A helical phenylalanine, covered by both framework and CDR2 residues of a nanobody, was the most distinctive residue of the modelled site on universal stress protein UspA from Hyphomicrobiales. It belonged to a largely hydrophobic surface edged by polar and charged side chains. All structures and outcomes described here were computed, not measured.

Target sequence: MFRKILVPVDPGETDFAVHAIETAVGLARQSGGEVRLLAVTPVVGGYVTEFLPPDFEDQLESQTRDKLGALIQASGQPASHASVTTRIGSVYHEVVDEAAEWKADLIVVSSHRPSMATYLIGSNAAKIVRHAPCSVMVVRD

Starting nanobody (VHH), 113 residues: DVQLVESGGGLVQPGGSLRLSCAASESIAGIFQLAWYRQGPGEQRELVAVIFLPDLANYADSVKGRFTISRDNAKNMVYLLMSNLRPEDTAVYYCNRGPDYPWGQGTQVTVSS

Here is the predicted structure of the unmutated complex.
Amino acid sequence: MFRKILVPVDPGETDFAVHAIETAVGLARQSGGEVRLLAVTPVVGGYVTEFLPPDFEDQLESQTRDKLGALIQASGQPASHASVTTRIGSVYHEVVDEAAEWKADLIVVSSHRPSMATYLIGSNAAKIVRHAPCSVMVVRD
Amino acid sequence: DVQLVESGGGLVQPGGSLRLSCAASESIAGIFQLAWYRQGPGEQRELVAVIFLPDLANYADSVKGRFTISRDNAKNMVYLLMSNLRPEDTAVYYCNRGPDYPWGQGTQVTVSS
């Protein structure tokens, strides 16, 4: 029975996250458990940092968190058992670190085509499966 | 690699408007940042506008309030809406993910009376 379920979400492809979120919510309903959505954004490229206002990264985090909040709210997961968070870095590293820090007992990921590779080089789902500190469920569409 | 092809340039009068398009050969939904650059005659290529996932943009001071970058991930398109154009906006415009990626042919914008 899974009680702390982490769902990595690509904020640029929220349609692909819906099935993974629905799966996690269904499992959490069985246990009375929690669902947390995580978005990982890359470090902003150095060539643009002087181009950006000082609070740009805060604005980006806020916008991302708002999108995740809307997604989990739309899923029907009770607010008391739902949370969202953001991290900056390499996708699989930050997912694994969040799972360890939050003590997730399940990670639910979408199996995406490598066409996301320009944001996410290689298959992040495969790397998450190899390195996760807990069970991983790969949801196929 | 994703190929980005620019279009929509042309000759316009000062004060006019144009919308540039950037068509991607593959999905851009996972591409964290996309940008428009421009290069005027005898000048170096400069960053004009950048857009980050999920939907946050910033602009060069010279174009703020006149240019709007947007992306349509479903159509694999990036746009630059240019309004109140000035002669100094005359340049070849390029769409790219960053300077380490291959450049396309660009699209010429000429602002002249």
């Amino acid at each position: 029975m899974f009680r702390k379920i982490l769902v990595p979400v690509d904020p640029g492809e929220t349609d692909f996250a819906v099935h993974a979120i629905e799966t996690a919510v269904g499992l959490a309903r069985q246990s009375g458990g929690e669902v947390r959505l995580l978005a990982v954004t890359p470090v902003v490229g150095g060539y643009v940092t002087e181009f950006l206002p000082p609070d740009f990264e805060d604005q980006l985090e806020s916008q991302t968190r708002d999108k995740l909040g809307a997604l989990i709210q739309a899923s029907g997961q009770p607010a008391s058992h739902a949370s969202v968070t953001t991290r900056i870095g390499s996708v699989y590293h930050e997912v694994v670190d969040e799972a360890a820090e939050w003590k997730a007992d399940l990670i639910v990921v979408s199996s995406h085509r490598p066409s996301m590779a320009t944001y996410l080089i290689g298959s992040n789902a495969a790397k998450i499966v190899r390195h996760a500190p807990c069970s991983v469920m790969v949801v196929r569409d | 690699d994703v190929q980005l092809v620019e279009s929509g340039g042309g000759l316009v009068q000062p004060g006019g408007s144009l919308r540039l398009s950037c068509a991607a050969s593959e999905s851009i939904a996972g591409i964290f940042q996309l940008a428009w650059y421009r290069q005027g005659p005898g000048e170096q290529r400069e960053l004009v506008a950048v857009i980050f996932l999920p939907d946050l943009a910033n602009y060069a001071d010279s174009v703020k309030g006149r240019f709007t970058i947007s992306r349509d991930n479903a159509k694999n398109m990036v746009y630059l809406l240019m309004s109140n154009l000035r002669p100094e906006d005359t340049a070849v415009y390029y769409c790219n993910r960053g300077p380490d990626y291959p450049w396309g042919q660009g699209t010429q914008v000429t602002v002249s009376s």

Numbering ran sequentially along each chain, not by an antibody scheme. Initially, binder Leu47, Val50, Asn58 and Ala60 surrounded that phenylalanine, target Phe51, while binder Phe32 and Phe52 covered a patch that included target Pro42, Val44, Leu52, Phe56 and Leu60. Each candidate was made from, and compared with, the best design so far, termed the working design.

## Candidate 1

When Gln33Glu + Asp55Asn was introduced, the predicted complex was essentially no different, and the starting design was retained. In CDR1, binder Glu33 kept a hydrogen bond to target Tyr47 but lost that to the Gly45 backbone. In CDR2, binder residue 55 bonded to target Gln63 through its backbone both before and after, which may explain the tolerance there.

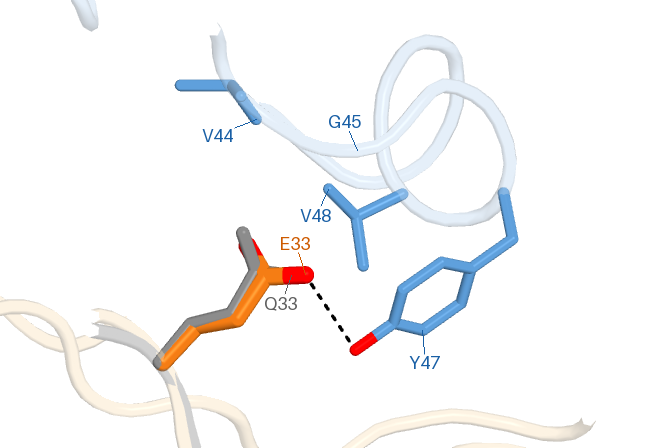
Gln33Glu is shown with the old side chain gray, the new one orange, and target Val44, Gly45, Tyr47 and Val48 blue. The close-ups each come from a single predicted structure, whose polar contacts are dashed; a bond that most other predictions lack is treated as absent in the text.

## Candidate 2

Carrying Gly30Ser + Gln33Leu, the modelled complex appeared far less stable than the working design, and the pair was discarded. Binder Gly30 had only grazed the target near Asp10 and Glu13, and leucine could not reproduce the hydrogen bonds of binder Gln33. The candidate could not be placed reliably, so neither substitution could be singled out.

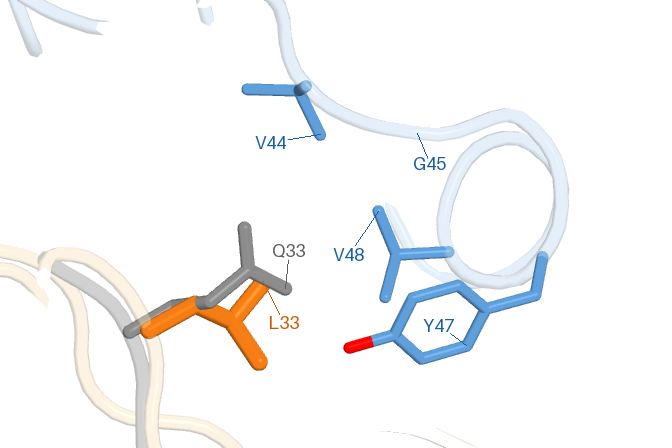
Gln33Leu is shown beside target Val44, Gly45, Tyr47 and Val48.

## Candidate 3

When introduced into this binder, Leu53Arg + Asn58Phe improved predicted binding, and the candidate became the working design. In CDR2, binder Leu53 had rested against target Gly12; Arg53 also reached Pro11 and hydrogen-bonded to Gln63 and Thr64. Binder Phe58 gave up the contacts of Asn58 with target Phe51 and lay against Leu52, Pro53 and Phe56, a nonpolar patch suited to a ring. The pose shifted, and binder Asp55 gained a salt bridge to target Lys67. Either substitution could have driven the gain.

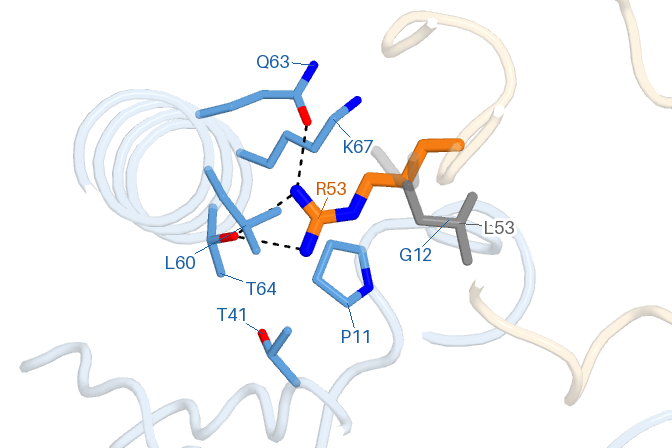
Leu53Arg is shown with target Pro11, Gly12, Gln63, Thr64 and Lys67.

## Candidate 4

The prediction for Phe52Trp + Leu56Asn + Tyr59Leu was a large loss of binding, and none was kept. In CDR2, binder Phe52 had contacted target Val44, Leu52 and Phe56, binder Leu56 had met target Gln63, and binder Tyr59 had been peripheral. No dependable pose emerged, leaving crowding at 52 and added polarity at 56 as conjectures.

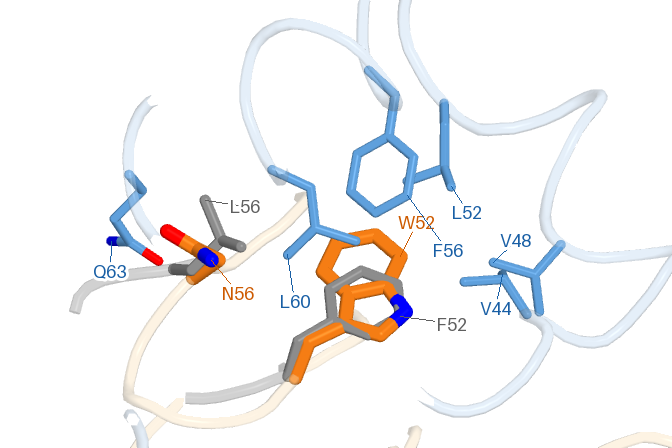
Phe52Trp + Leu56Asn is overlaid on the earlier design's pose, near target Val44, Leu52, Phe56 and Gln63.

## Candidate 5

Given Leu56Asn + Phe58Gly, the candidate was expected to fall far short of the working design in binding and was dropped. Its placement was uncertain. Glycine removed the binder ring that had covered target Leu52, Pro53 and Phe56, while asparagine replaced a nearby leucine, so lost hydrophobic packing was a plausible cause.

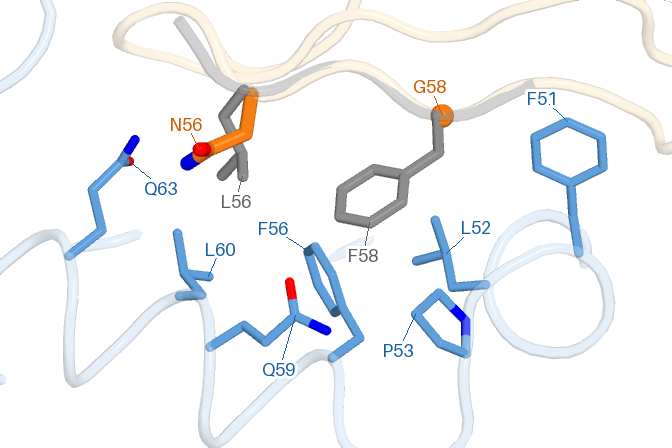
Leu56Asn + Phe58Gly is overlaid on the earlier design's pose, near target Leu52, Pro53, Phe56 and Gln63.

## Candidate 6

When Phe32Leu + Leu56Phe was introduced, the predicted complex was weaker, and the working design stood. In CDR1, binder Leu32 still touched target Pro42 but no longer reached Thr41 or Leu60. Binder Phe56 extended from target Gln63 onto Phe56, Gln59 and Leu60. This broader packing may have failed to offset the missing ring at 32.

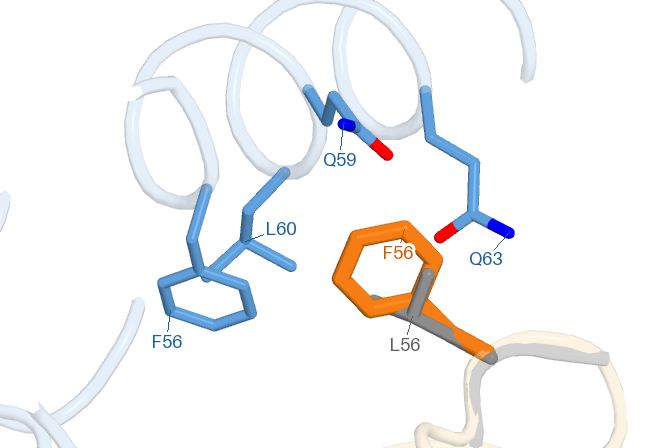
Leu56Phe is shown against target Phe56, Gln59, Leu60 and Gln63.

## Candidate 7

Carrying Asp55Glu + Phe58Tyr, the modelled complex appeared less stable, and the pair was not retained. Binder Glu55 preserved the salt bridge to target Lys67, although its backbone no longer bonded to Gln63. Binder Tyr58 covered the same target residues as Phe58. These small differences did not clearly explain the loss.

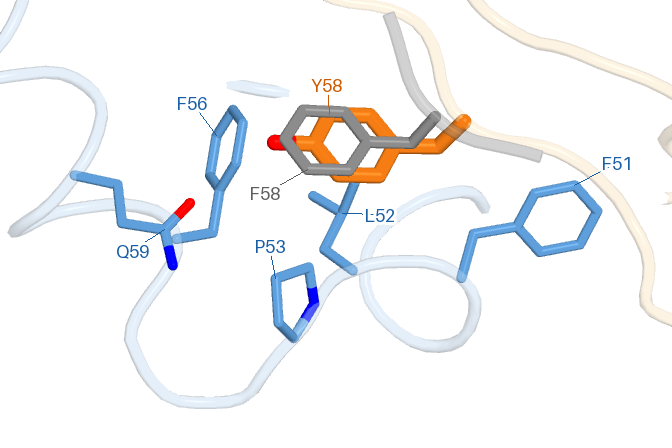
Phe58Tyr is shown with target Leu52, Pro53, Phe56 and Gln59.

## Candidate 8

Introducing Arg53Asn + Leu56Asp severely impaired predicted binding, and both were discarded. No trustworthy pose was obtained. Asparagine was probably too short to span target Pro11 and Gln63 as binder Arg53 had, and aspartate would have placed a charge where binder Leu56 had offered a nonpolar surface.

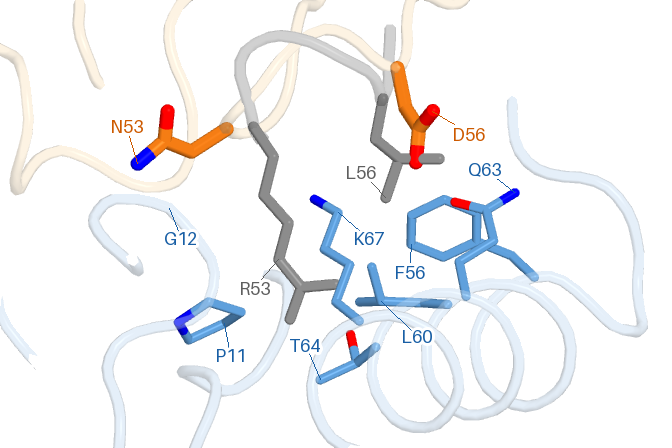
Arg53Asn + Leu56Asp is shown with target Pro11, Gly12, Leu60, Gln63 and Thr64.

## Candidate 9

The prediction for Ala29Ser + Phe52Tyr + Phe58Tyr was no appreciable change in binding, so the working design remained. Binder Ser29 and Tyr58 formed hydrogen bonds to target Glu13 and Gln59, respectively, while binder Tyr52 held target Leu52 and Phe56 but lost Val44. Hydroxyls seemed tolerable with the rings preserved, although opposing effects could have cancelled.

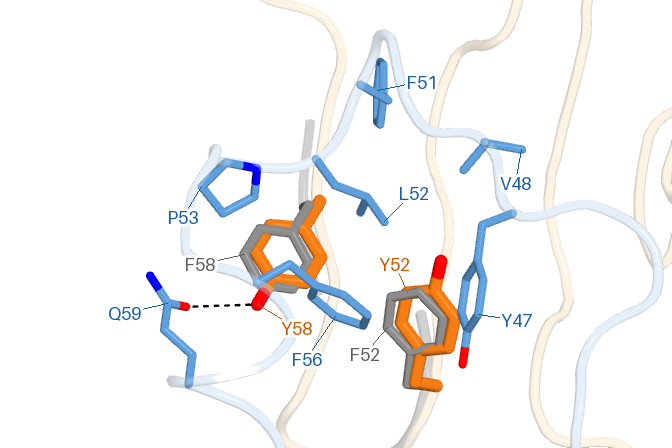
Phe52Tyr + Phe58Tyr is shown with target Leu52, Pro53, Phe56 and Gln59.

## Candidate 10

Given Gln33Asn + Asp55Ile, the candidate was expected to bind far less well than the working design and was set aside. Binder Asn33 traded contacts with target Gly45 and Val48 for a hydrogen bond to Tyr47. Binder Ile55 lost the hydrogen bonds to target Gln63 and the salt bridge to Lys67, and binder Arg53 also released Gln63. Disruption of this polar network may have contributed.

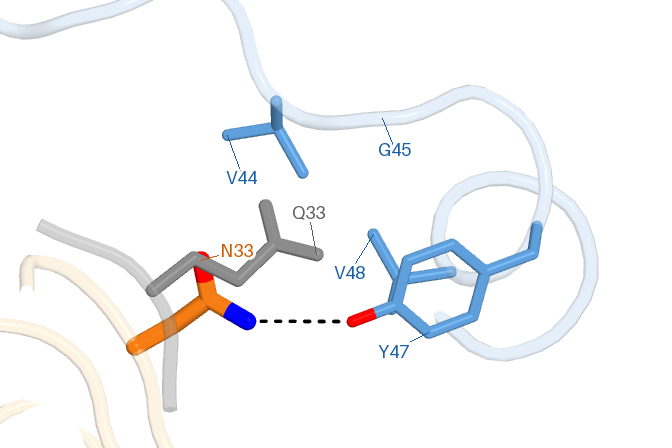
Gln33Asn is shown beside target Val44, Gly45, Tyr47 and Val48.

## Candidate 11

When Arg53Trp + Phe58Ile was introduced, the predicted complex was much weaker, and neither was kept. Binder Trp53 added packing against target Pro42 but forfeited the hydrogen bonds to Gln63 and Thr64. Binder Ile58 touched target Phe51 in place of Leu52. The new nonpolar contacts apparently did not replace what the arginine, the phenyl ring or both had supplied.

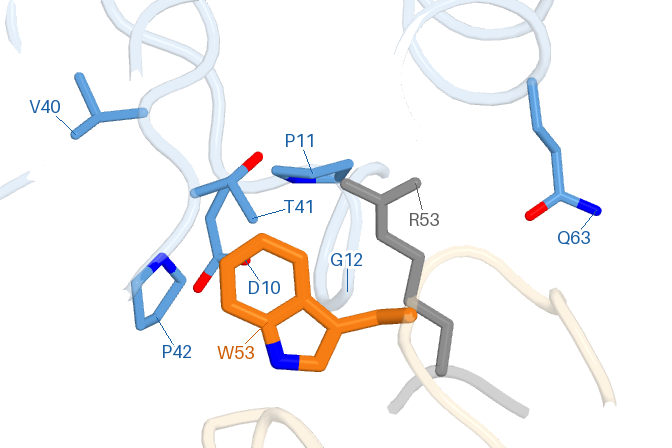
Arg53Trp is shown with target Asp10, Pro11, Gly12, Pro42 and Gln63.

## Candidate 12

Carrying Phe58Met + Tyr59Phe, the modelled complex appeared less stable, and the pair was dropped. Binder Met58 retained target Leu52, Pro53 and Phe56 and added Phe51, while binder residue 59 stayed marginal. The contacts did not account for the loss, though a flexible chain may have suited this patch less than a rigid ring.

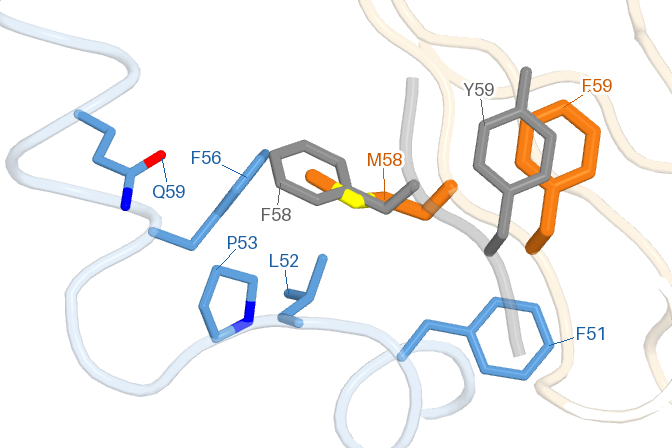
Phe58Met + Tyr59Phe is shown with target Phe51, Leu52, Pro53 and Phe56.

## Candidate 13

When introduced together, Gln33Leu + Pro54Ile + Gly98Ile improved predicted binding, giving a new working design. Binder Pro54 had only brushed target Gly12, whereas Ile54 nestled among Pro11, Leu60, Gln63 and Lys67. In CDR3, binder Ile98 gained contact with target Val48, while binder Leu33 lost the hydrogen bond to target Gly45. The pose shifted, and binder Arg53 left target Gln63 and formed a salt bridge with Asp10. Added hydrophobic burial was a likely benefit, though no substitution was isolated.

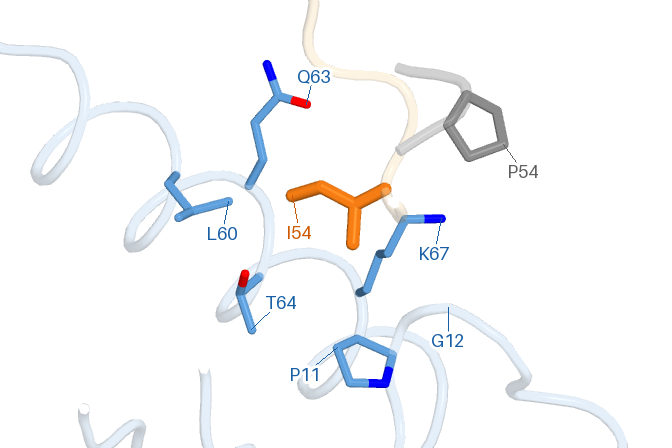
Pro54Ile is shown with the old binder overlaid on the new pose, near target Pro11, Leu60, Gln63 and Lys67.

## Candidate 14

The prediction for Ala29Arg + Phe52Thr + Leu56Ser was a large loss of binding, and the set was discarded. Binder Thr52 kept target Phe56 but lost Leu52 and Leu60. Binder Ser56 exchanged packing along target Gln59, Leu60 and Gln63 for a hydrogen bond to Gln63. A new salt bridge from binder Arg29 to target Glu13 apparently could not compensate for the thinner hydrophobic core.

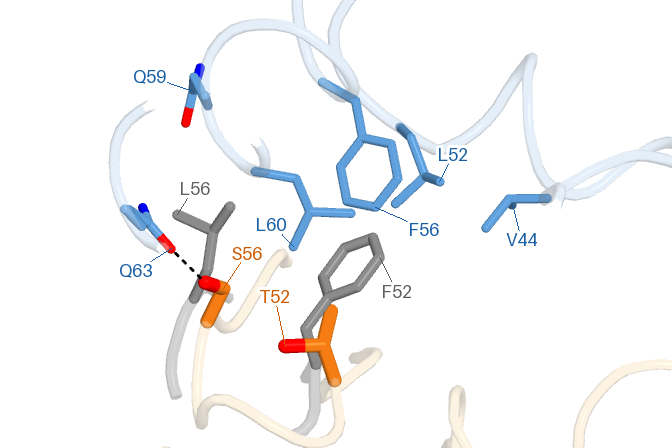
Phe52Thr + Leu56Ser is shown with target Leu52, Phe56, Gln59, Leu60 and Gln63.

## Candidate 15

Given Phe32Trp + Asp55Asn, the candidate was expected to surpass the working design in binding, and it took that role. Binder Trp32 kept target Thr41 and Pro42 and reached Pro11 instead of Val44, which was now contacted by binder Leu33 and Phe52. Binder residue 55 had no persistent target contact before or after. The larger ring was thus the likelier contributor, although it was not tested alone.

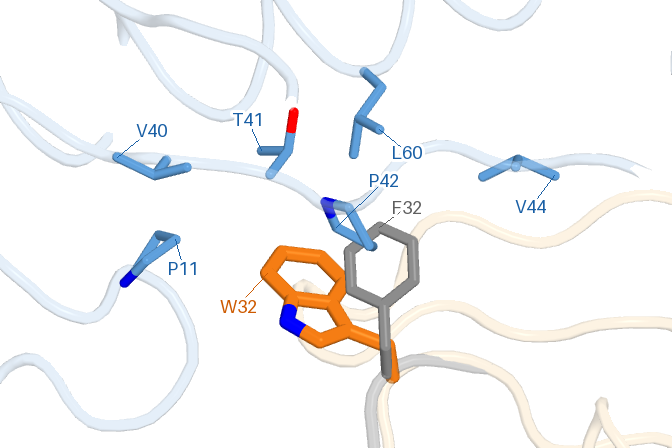
Phe32Trp is shown with target Pro11, Thr41, Pro42 and Val44.

## Candidate 16

When Leu33Phe + Ile98Lys was introduced, the predicted complex was far weaker, and the working design stood. Binder Phe33 kept target Val48 but lost Val44, and binder Lys98 lost Val48. Framework residues Tyr37 and Leu47 of the binder also released target Tyr47. This nonpolar region may have accommodated aliphatic side chains better than a ring and a charge.

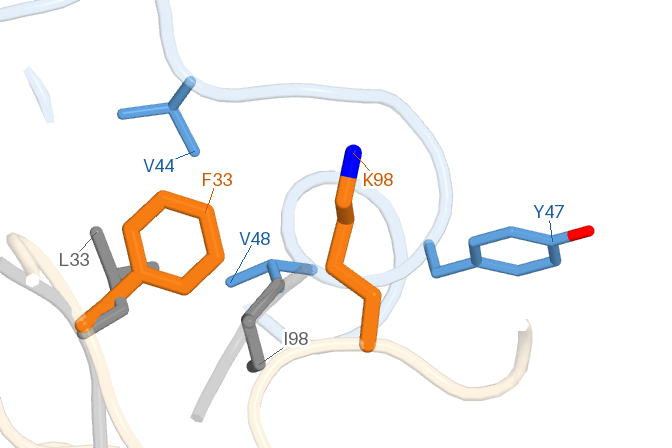
Leu33Phe + Ile98Lys is shown beside target Val44, Tyr47 and Val48.

## Candidate 17

Carrying Phe52Val + Arg53Tyr + Tyr59Asn, the modelled complex appeared much less stable, and none was retained. Binder Val52 touched only target Phe56, leaving Val44, Leu52 and Leu60. Binder Tyr53 replaced the salt bridge to target Asp10 with a hydrogen bond, and binder residue 59 remained peripheral. Lost bulk at 52 and lost charge at 53 were both plausible causes.

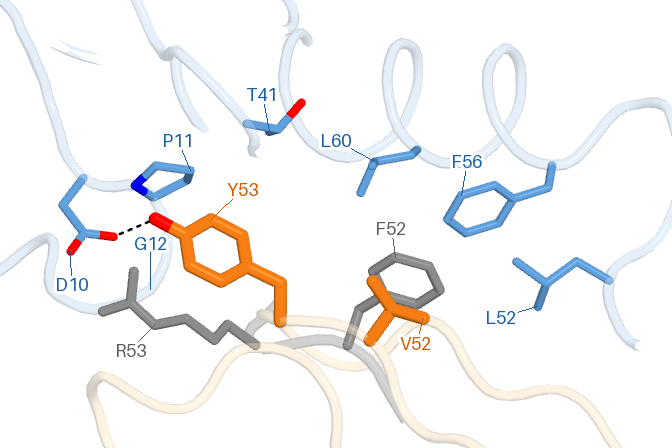
Phe52Val + Arg53Tyr is shown with target Asp10, Pro11, Leu52, Phe56 and Leu60.

## Candidate 18

Introducing Trp32Phe + Val50Ile + Leu56Ile impaired predicted binding, and the set was dropped. Binder Phe32 returned from target Pro11 to Val44, and binder Leu33 lost target Val44 and Val48. Binder Ile50 still met target Phe51, but binder Ile56 kept only target Gln59. The result was consistent with a preference for Trp32, Leu56 or both in the binder.

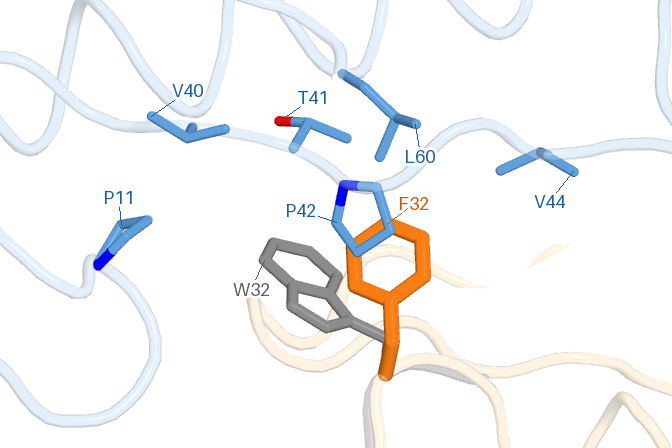
Trp32Phe is shown with target Pro11, Thr41, Pro42 and Val44.

## Resulting design and target preferences

Candidate 15 was the best design overall. It carried Phe32Trp + Gln33Leu + Leu53Arg + Pro54Ile + Asp55Asn + Asn58Phe + Gly98Ile, had a confidently modelled interface, and was predicted to bind far better than the starting nanobody.

Final sequence: DVQLVESGGGLVQPGGSLRLSCAASESIAGIWLLAWYRQGPGEQRELVAVIFRINLAFYADSVKGRFTISRDNAKNMVYLLMSNLRPEDTAVYYCNRIPDYPWGQGTQVTVSS

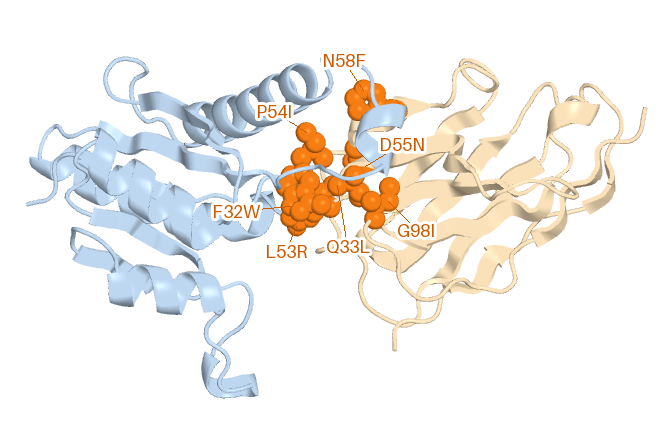
The whole final complex is shown with the target pale blue, the binder pale orange, and side chains differing from the start as orange spheres.

Because substitutions came in groups, preferences at single positions remained inferences. The predictions favored a hydrophobic CDR2 in the binder: an aromatic ring at 52 against target Val44, Leu52 and Leu60, phenylalanine at 58 against target Leu52, Pro53 and Phe56, and isoleucine at 54 and leucine at 56 along the target helix bearing Leu60 and Gln63. Around this core they favored binder Arg53 paired with target Asp10, binder Trp32 over target Pro11 and Pro42, and aliphatic binder residues at 33 and 98 on target Val48. Binder Tyr37, Leu47, Val50 and Ala60 completed the interface around target Tyr47 and Phe51.

The predictions disfavored combinations that shrank binder residue 52, made 56 polar, removed the ring at 58, replaced Arg53 or put lysine at 98. New polar contacts at the rim did not rescue candidates that gave up central hydrophobic packing.